The target is a DUF4327 domain-containing protein from Cyanophyceae.

Target sequence: MSTGTLSTSQPTRYTIEVIREEARQLVEKGIISRKQPIYTLCQYIPAREWVCVECELEQCDYLLRDRIGDLLSHESWEND

Starting minibinder: SPKEEAEEAEFLRQVLELGSRVASAIVQVMGIDNLEEARNNAPFLIFIMVAIVKRGLVEKVEEAAKSEEERETFRELAEVTRNYIALVKAQ

The predicted pose of the binder on its target:
Amino acid sequence: MSTGTLSTSQPTRYTIEVIREEARQLVEKGIISRKQPIYTLCQYIPAREWVCVECELEQCDYLLRDRIGDLLSHESWEND
Amino acid sequence: SPKEEAEEAEFLRQVLELGSRVASAIVQVMGIDNLEEARNNAPFLIFIMVAIVKRGLVEKVEEAAKSEEERETFRELAEVTRNYIALVKAQ
């Protein structure tokens, strides 16, 4: 009775890629804007996940004052 | 799990209780203009406290505090935050 198998279609933690996708969807829906600080995401992410989210943001060298647009520009910088 | 939910709820309660009393020092160091939100928004305070602890800013906030009571409150808040980070990492 092993319960170590996880569904790969469900995020079990927030990686930087998950954080960017969540932010992108909120922007596309008009809920937040690229001009708002990244910390605005705290209103849309469960509090228990914020430890992981902060770790990811720090590892990617984002500042608390950086904006949602700074988070999403990594995607547009990576030209196909 | 019910245990993890209870731990989170207790953490949120402690952050809101303690954080509202030291919000001014916190927003000053973090350069955030939204003092009213910091005083009354536990998710916002959680994010900020986690960042303060993880990025090594505890001493800077202590120095920005304007009274011994605020410094003691902030030390307690920082310890509570550190303990919660350890609990989350253990799961």

Every structure and binding effect described here was predicted by computation, and none was measured.

The first variant carried Tyr84Asp, in the binder's fifth helix, and it ranked lower than the start, which remained the parent sequence. The tyrosine had only grazed target Arg48. An aspartate might seem a natural partner for that arginine, but the variant could not be placed reliably on the target, so there was no evidence of such a pairing.

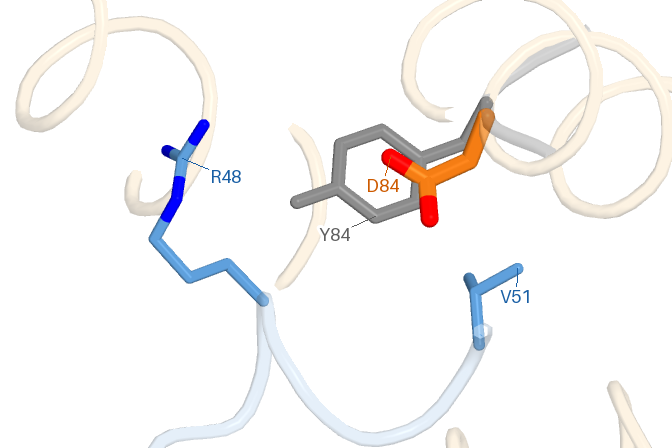
Tyr84Asp overlaid on the parent's pose near target Arg48 and Val51, with the old side chain gray, the new one orange and target residues blue. In every panel, a dashed line is a polar contact in that particular model; the text follows the consensus of the predictions, so the two can differ.

For Glu37Tyr + Arg55Lys, in the second and third helices, the predicted effect was negative, and neither swap was kept. Binder Glu37 had hydrogen-bonded to target Gln43, while Arg55 had formed a salt bridge with target Glu54, rested against Glu58 and hydrogen-bonded to the Tyr62 backbone. Lysine may be unable to reproduce that network, but the binding mode was uncertain and either swap could have been responsible.

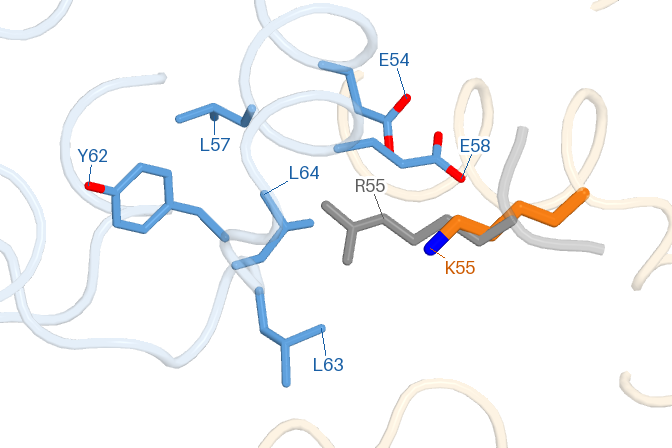
Arg55Lys beside target Glu54, Glu58 and Tyr62.

Gly31Asn + Arg55His, pairing a loop swap with one in the third helix, also ranked below the parent sequence. The backbone of binder Gly31 had hydrogen-bonded to target Arg65. Asparagine might have disturbed that loop, and histidine lacks the reach and dependable charge of Arg55, but no convincing complex emerged to support either explanation.

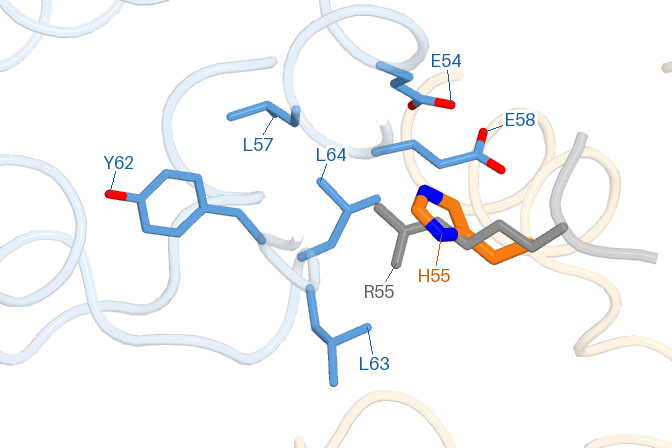
Arg55His beside target Glu54, Glu58 and Tyr62.

With Phe44Ile + Tyr84Trp, in the third and fifth helices, the design was expected to be a stronger binder and became the parent sequence. Ile44 lay against target Tyr39 as the phenylalanine had, while Trp84 covered target Ala47 and Trp50, where tyrosine had merely brushed Arg48. Binder Lys54 also reached target Val51, although Glu4 let go of target Arg48 and Met30 of target Leu64. The broader indole ring plausibly helped, but neither swap was tested alone.

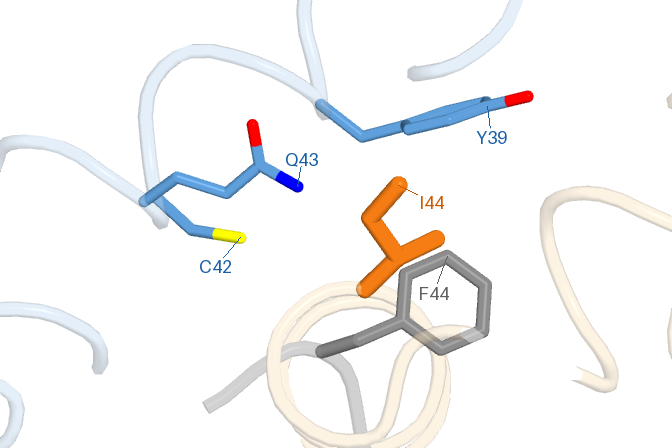
Phe44Ile with target Tyr39, Cys42 and Gln43.

Next came Lys54Arg in the third helix, which ranked far higher and was carried forward. The lysine had leaned on target Val51 and Glu54 without forming a salt bridge. Arginine bridged to target Glu54 and Glu58 and lay against Cys55, while neighboring binder Arg55 lost its packing against Glu54. The wide guanidinium group probably spanned these carboxylates, a helical turn apart, more readily than lysine's amine could.

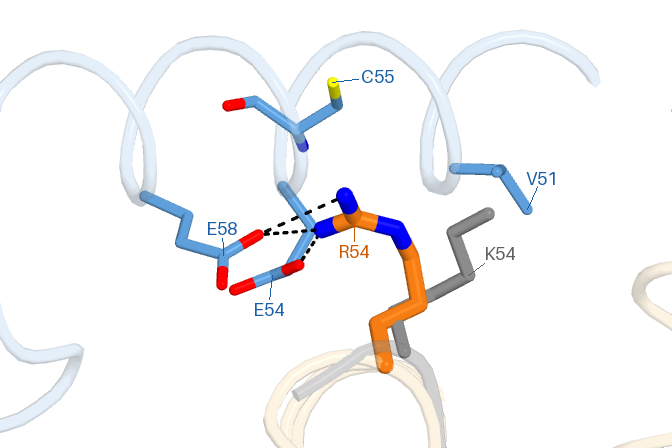
Lys54Arg with target Val51, Glu54, Cys55 and Glu58.

Ile85Leu, in the fifth helix, had a negative predicted effect and was set aside. Both side chains touched target Val51, and binder Arg55 even regained its packing against target Glu54, so the contacts did not explain the drop.

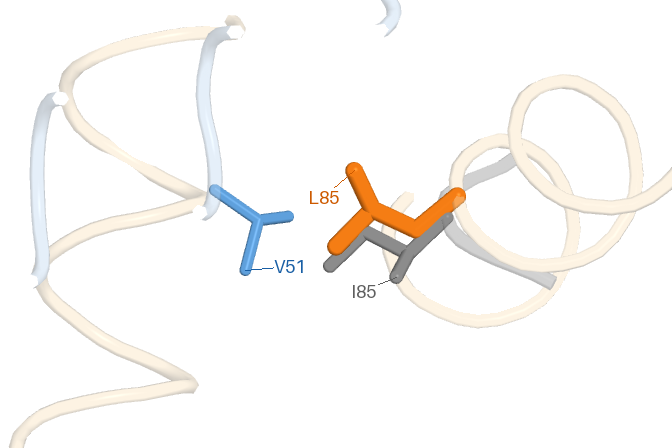
Ile85Leu near target Val51, with the old binder overlaid on the new pose.

The Phe47Leu variant, altered in the third helix, was expected to be a weaker binder than the parent sequence. The phenyl ring had nestled among target Tyr39, Cys42, Trp50, Val53, Glu54 and Leu64. Leucine no longer reached Trp50 or Val53, and binder Val88 lost touch with target Arg48. This largely nonpolar patch seemed to need the breadth of a ring as well as hydrophobicity.

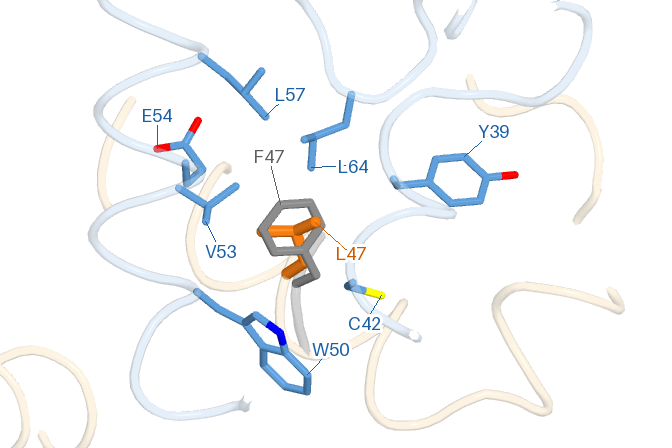
Phe47Leu among target Tyr39, Cys42, Trp50, Val53, Glu54 and Leu64.

Asn34Asp, in the loop after the first helix, ranked lower and was dropped. The asparagine had skimmed target Tyr39, and the aspartate made no lasting contact with the target. So marginal a loss offered little explanation.

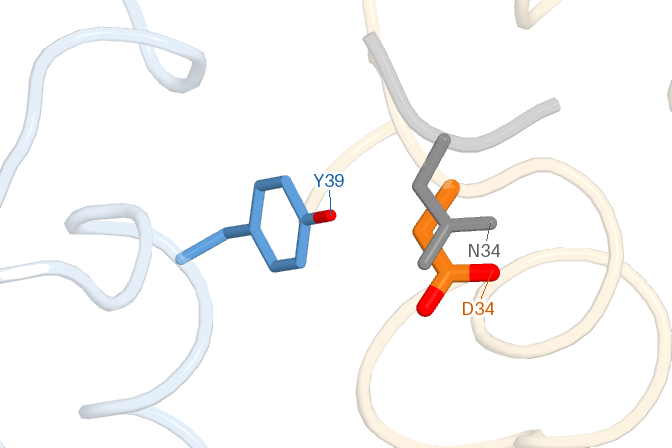
Asn34Asp near target Tyr39.

The predicted effect of Glu37Phe + Ile44Asn, in the second and third helices, was strongly negative, so the parent sequence stood. Both original residues had engaged target Tyr39, Glu37 through a hydrogen bond and Ile44 through packing, and the variant had no well-defined placement. Phenylalanine cannot make that hydrogen bond, and asparagine is a poor substitute for a nonpolar surface, so either swap or both may have hurt.

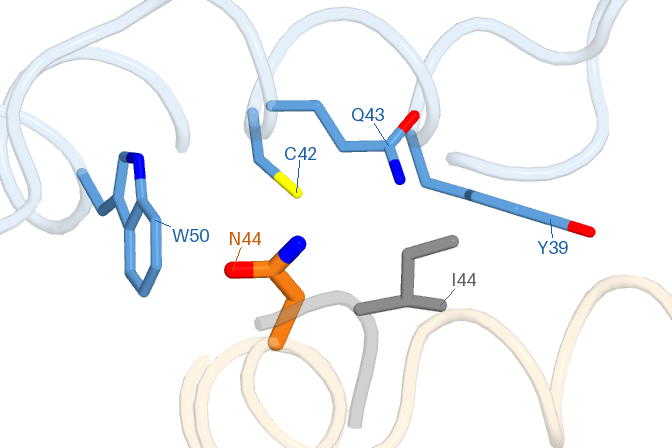
Ile44Asn overlaid on the parent's pose, with target Tyr39, Cys42, Gln43 and Trp50.

Met30Trp, at the end of the first helix, ranked far lower and was not retained. Methionine had made only glancing contact with target Arg65. Tryptophan settled against target Leu64, and binder Asn41 gained a hydrogen bond to target Gln43. These added contacts did not account for the result, though the bulky ring may have been hard to accommodate.

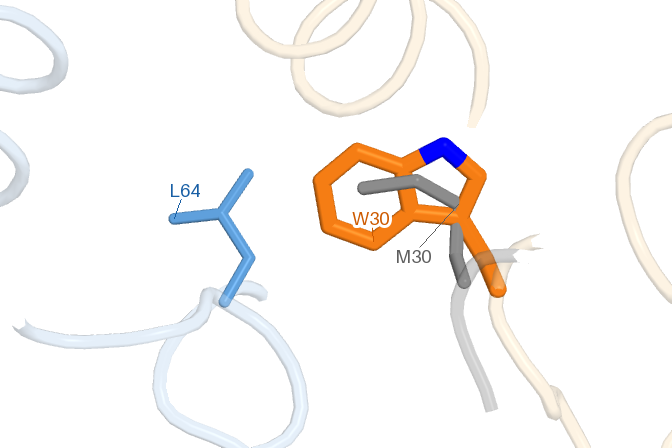
Met30Trp next to target Leu64.

In the fifth helix, Val88Ala left the ranking essentially unchanged, and valine stayed. It had rested on target Arg48, whereas alanine only brushed Arg48 and Val51. That packing apparently contributed little.

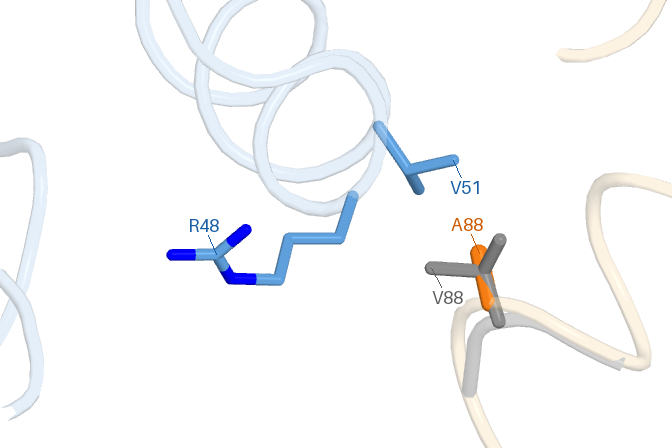
Val88Ala with target Arg48 and Val51.

Ala51Leu, in the third helix, was expected to give a much weaker binder and was discarded. Like alanine, leucine sat against target Glu54 and Leu64. Around it, binder Met30 and Ile48 gained contact with Leu64, while Phe47 lost it. The larger side chain may have acted as a wedge, separating the phenyl ring from part of its patch.

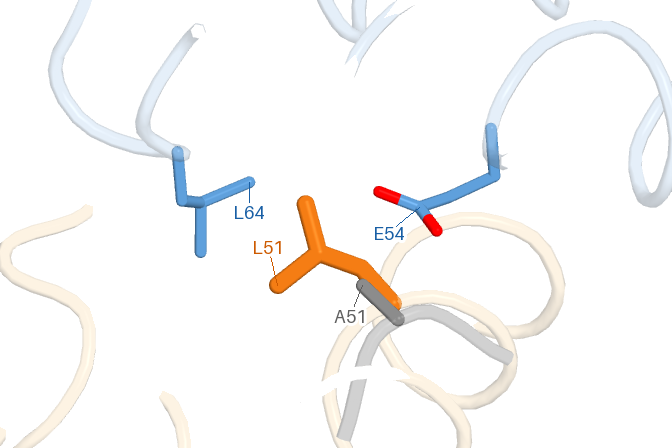
Ala51Leu with target Glu54 and Leu64.

For Ala38Val, in the second helix, the predicted effect was positive, and the swap joined the parent sequence. Neither residue touched the target consistently, but neighboring binder Glu37 now also packed against target Tyr39. The benefit was presumably indirect, perhaps through a small adjustment in how this helix sat.

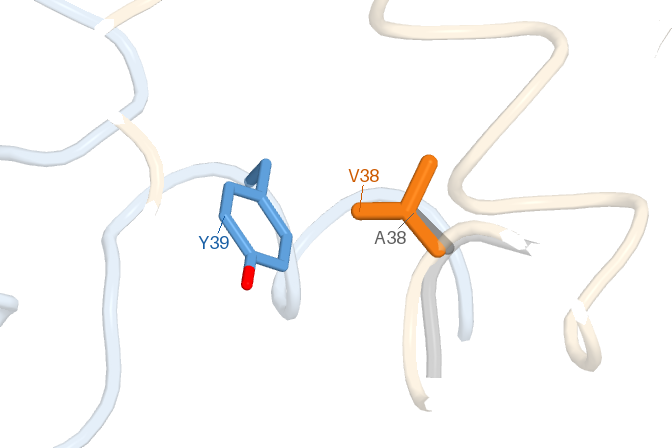
Ala38Val with target Tyr39.

The loop swap Asn34Asp was then tried in this new background, where it ranked about level with the parent sequence and was not adopted. Both side chains just grazed target Tyr39. Since the same swap had earlier been unfavorable, its effect appeared to depend on the surrounding sequence.

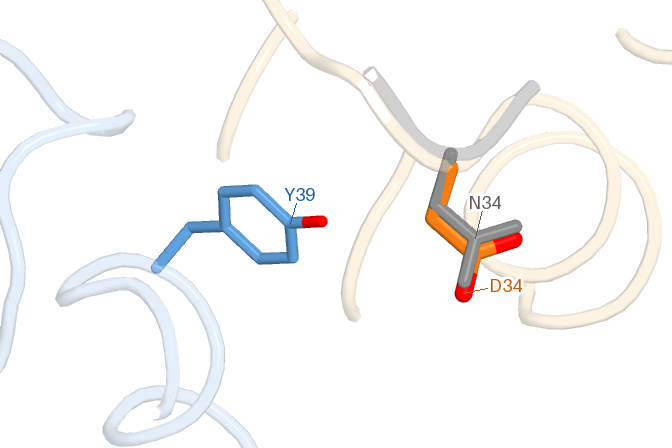
Asn34Asp beside target Tyr39.

Ile48Ala + Arg54His, both in the third helix, ranked far lower and went no further. Binder Ile48 had scarcely reached target Leu64, whereas Arg54 had formed salt bridges with target Glu54 and Glu58. The variant gave no trustworthy complex. Losing arginine was the more obvious suspect, but trimming the isoleucine could also have disturbed the binder's own packing.

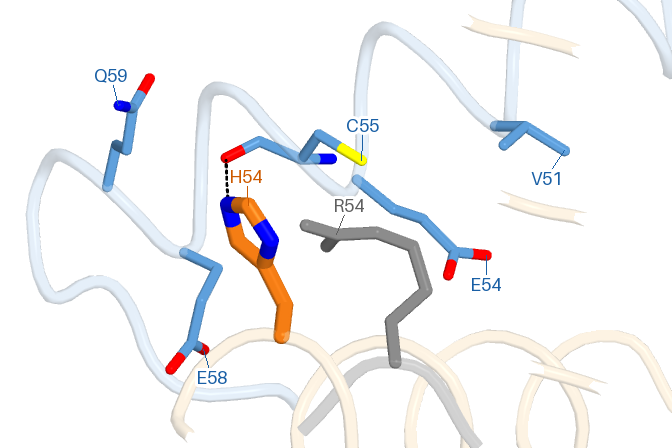
Arg54His with target Val51, Glu54, Cys55 and Glu58.

With Ile46Gly, also in the third helix, the design ranked higher and became the parent sequence. Isoleucine had pressed against target Trp50, which glycine hardly touched. However, binder Phe11 now met Trp50, and Glu4 recovered its salt bridge to target Arg48. Glycine usually destabilizes a helix, but removing the side chain here may have let the first helix engage the target more closely.

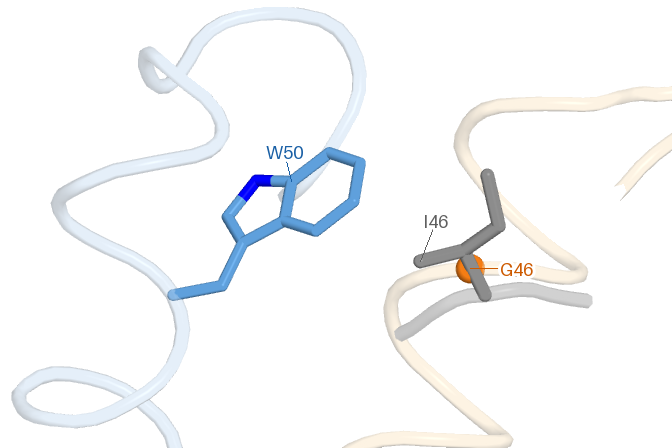
Ile46Gly beside target Trp50.

Arg54Met, further along the third helix, had a strongly negative predicted effect, and arginine was retained. Methionine is long but uncharged, so it could not replace the salt bridges to target Glu54 and Glu58, and no reliable binding mode was found. A nonpolar side chain seemed poorly suited to this acidic spot.

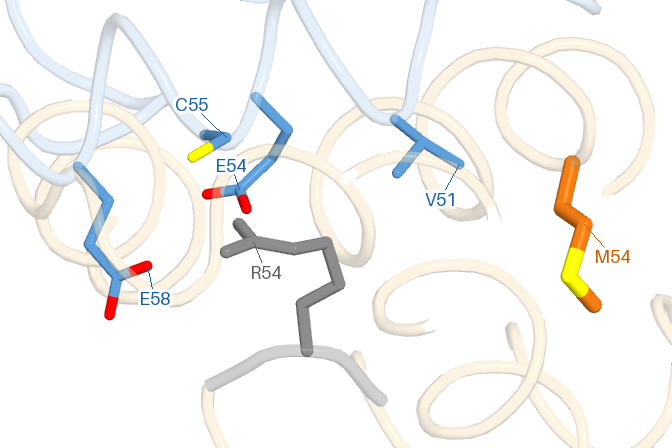
Arg54Met overlaid on the parent's pose, with target Val51, Glu54, Cys55 and Glu58.

At the same position, Arg54Glu was expected to bind about as well as the parent sequence, which stayed in place. The binder's new glutamate lay against target Glu54, without arginine's salt bridges or its contact with Cys55, while binder Glu4 added packing against target Arg48. The contacts did not explain why charge reversal was tolerated. The result argued against a strict need for those salt bridges, at least in this background.

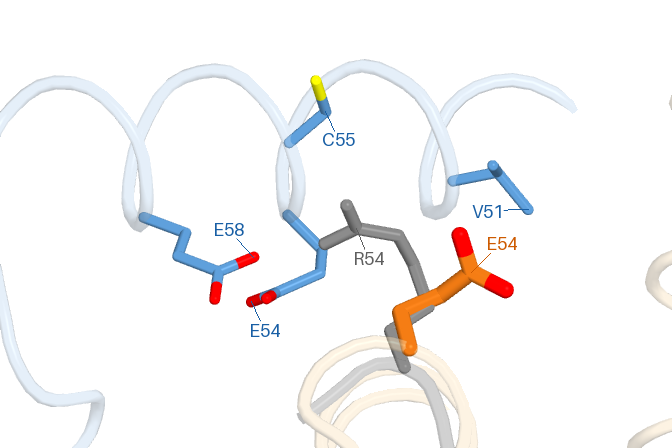
Arg54Glu with target Val51, Glu54, Cys55 and Glu58.

The predicted effect of Glu37Lys, in the second helix, was roughly neutral, and it was not carried forward. Glutamate had hydrogen-bonded to target Tyr39 and rested against it, whereas lysine found no stable partner. Elsewhere, target Arg48 gained a salt bridge from binder Glu7 and a hydrogen bond from Gln91, while Glu4 traded its salt bridge for packing. These shifts may have offset the loss.

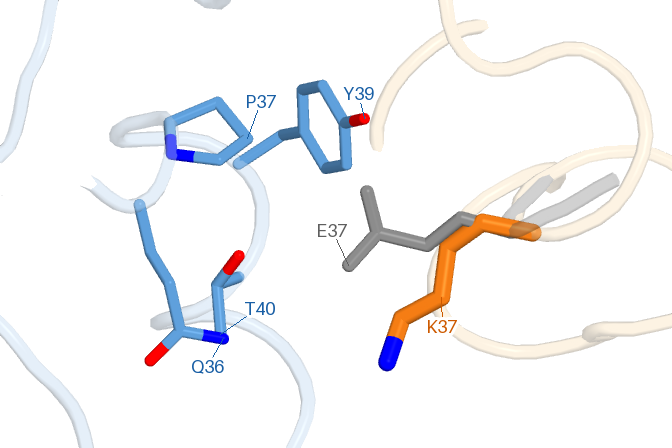
Glu37Lys with target Gln36, Pro37, Tyr39 and Thr40.

The best design overall carried Ala38Val + Phe44Ile + Ile46Gly + Lys54Arg + Tyr84Trp. It ranked far higher than the start, and its interface was predicted with confidence.

Final sequence: SPKEEAEEAEFLRQVLELGSRVASAIVQVMGIDNLEEVRNNAPILGFIMVAIVRRGLVEKVEEAAKSEEERETFRELAEVTRNWIALVKAQ

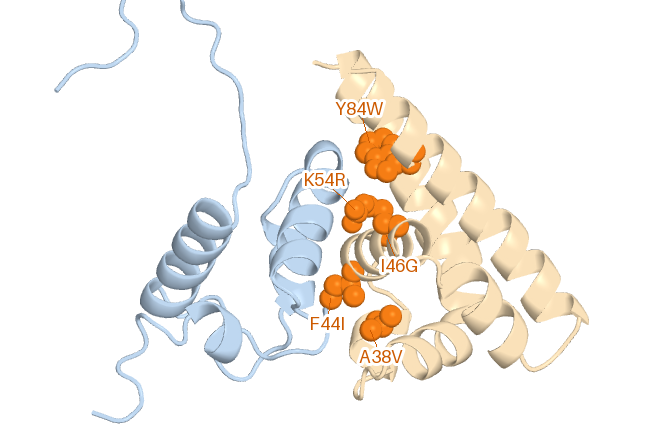
The final complex, with the target pale blue, the binder pale orange and side chains that differ from the start as orange spheres.

Against this target, the predictions favored an interface built around the binder's third helix. At its center was aromatic Phe47, spread across the patch lined by target Tyr39, Trp50 and Leu64, with a small alanine at 51 and glycine preferred to isoleucine at 46. Nonpolar Ile44 covered target Tyr39, and valine at 38 seemed to help indirectly. From the fifth helix, Ile85 suited target Val51 better than leucine did, and Trp84, favored jointly with Ile44, ended up against target Ala47 and Arg48.

Facing target Glu54 and Glu58, the predictions favored arginines at binder positions 54 and 55, although glutamate served about equally at 54, and 55 was only changed alongside other swaps. They tolerated alanine at 88 and lysine at 37. They disfavored leucine at 47, added bulk at 30 or 51, lysine or methionine in place of Arg54, and aspartate at 84.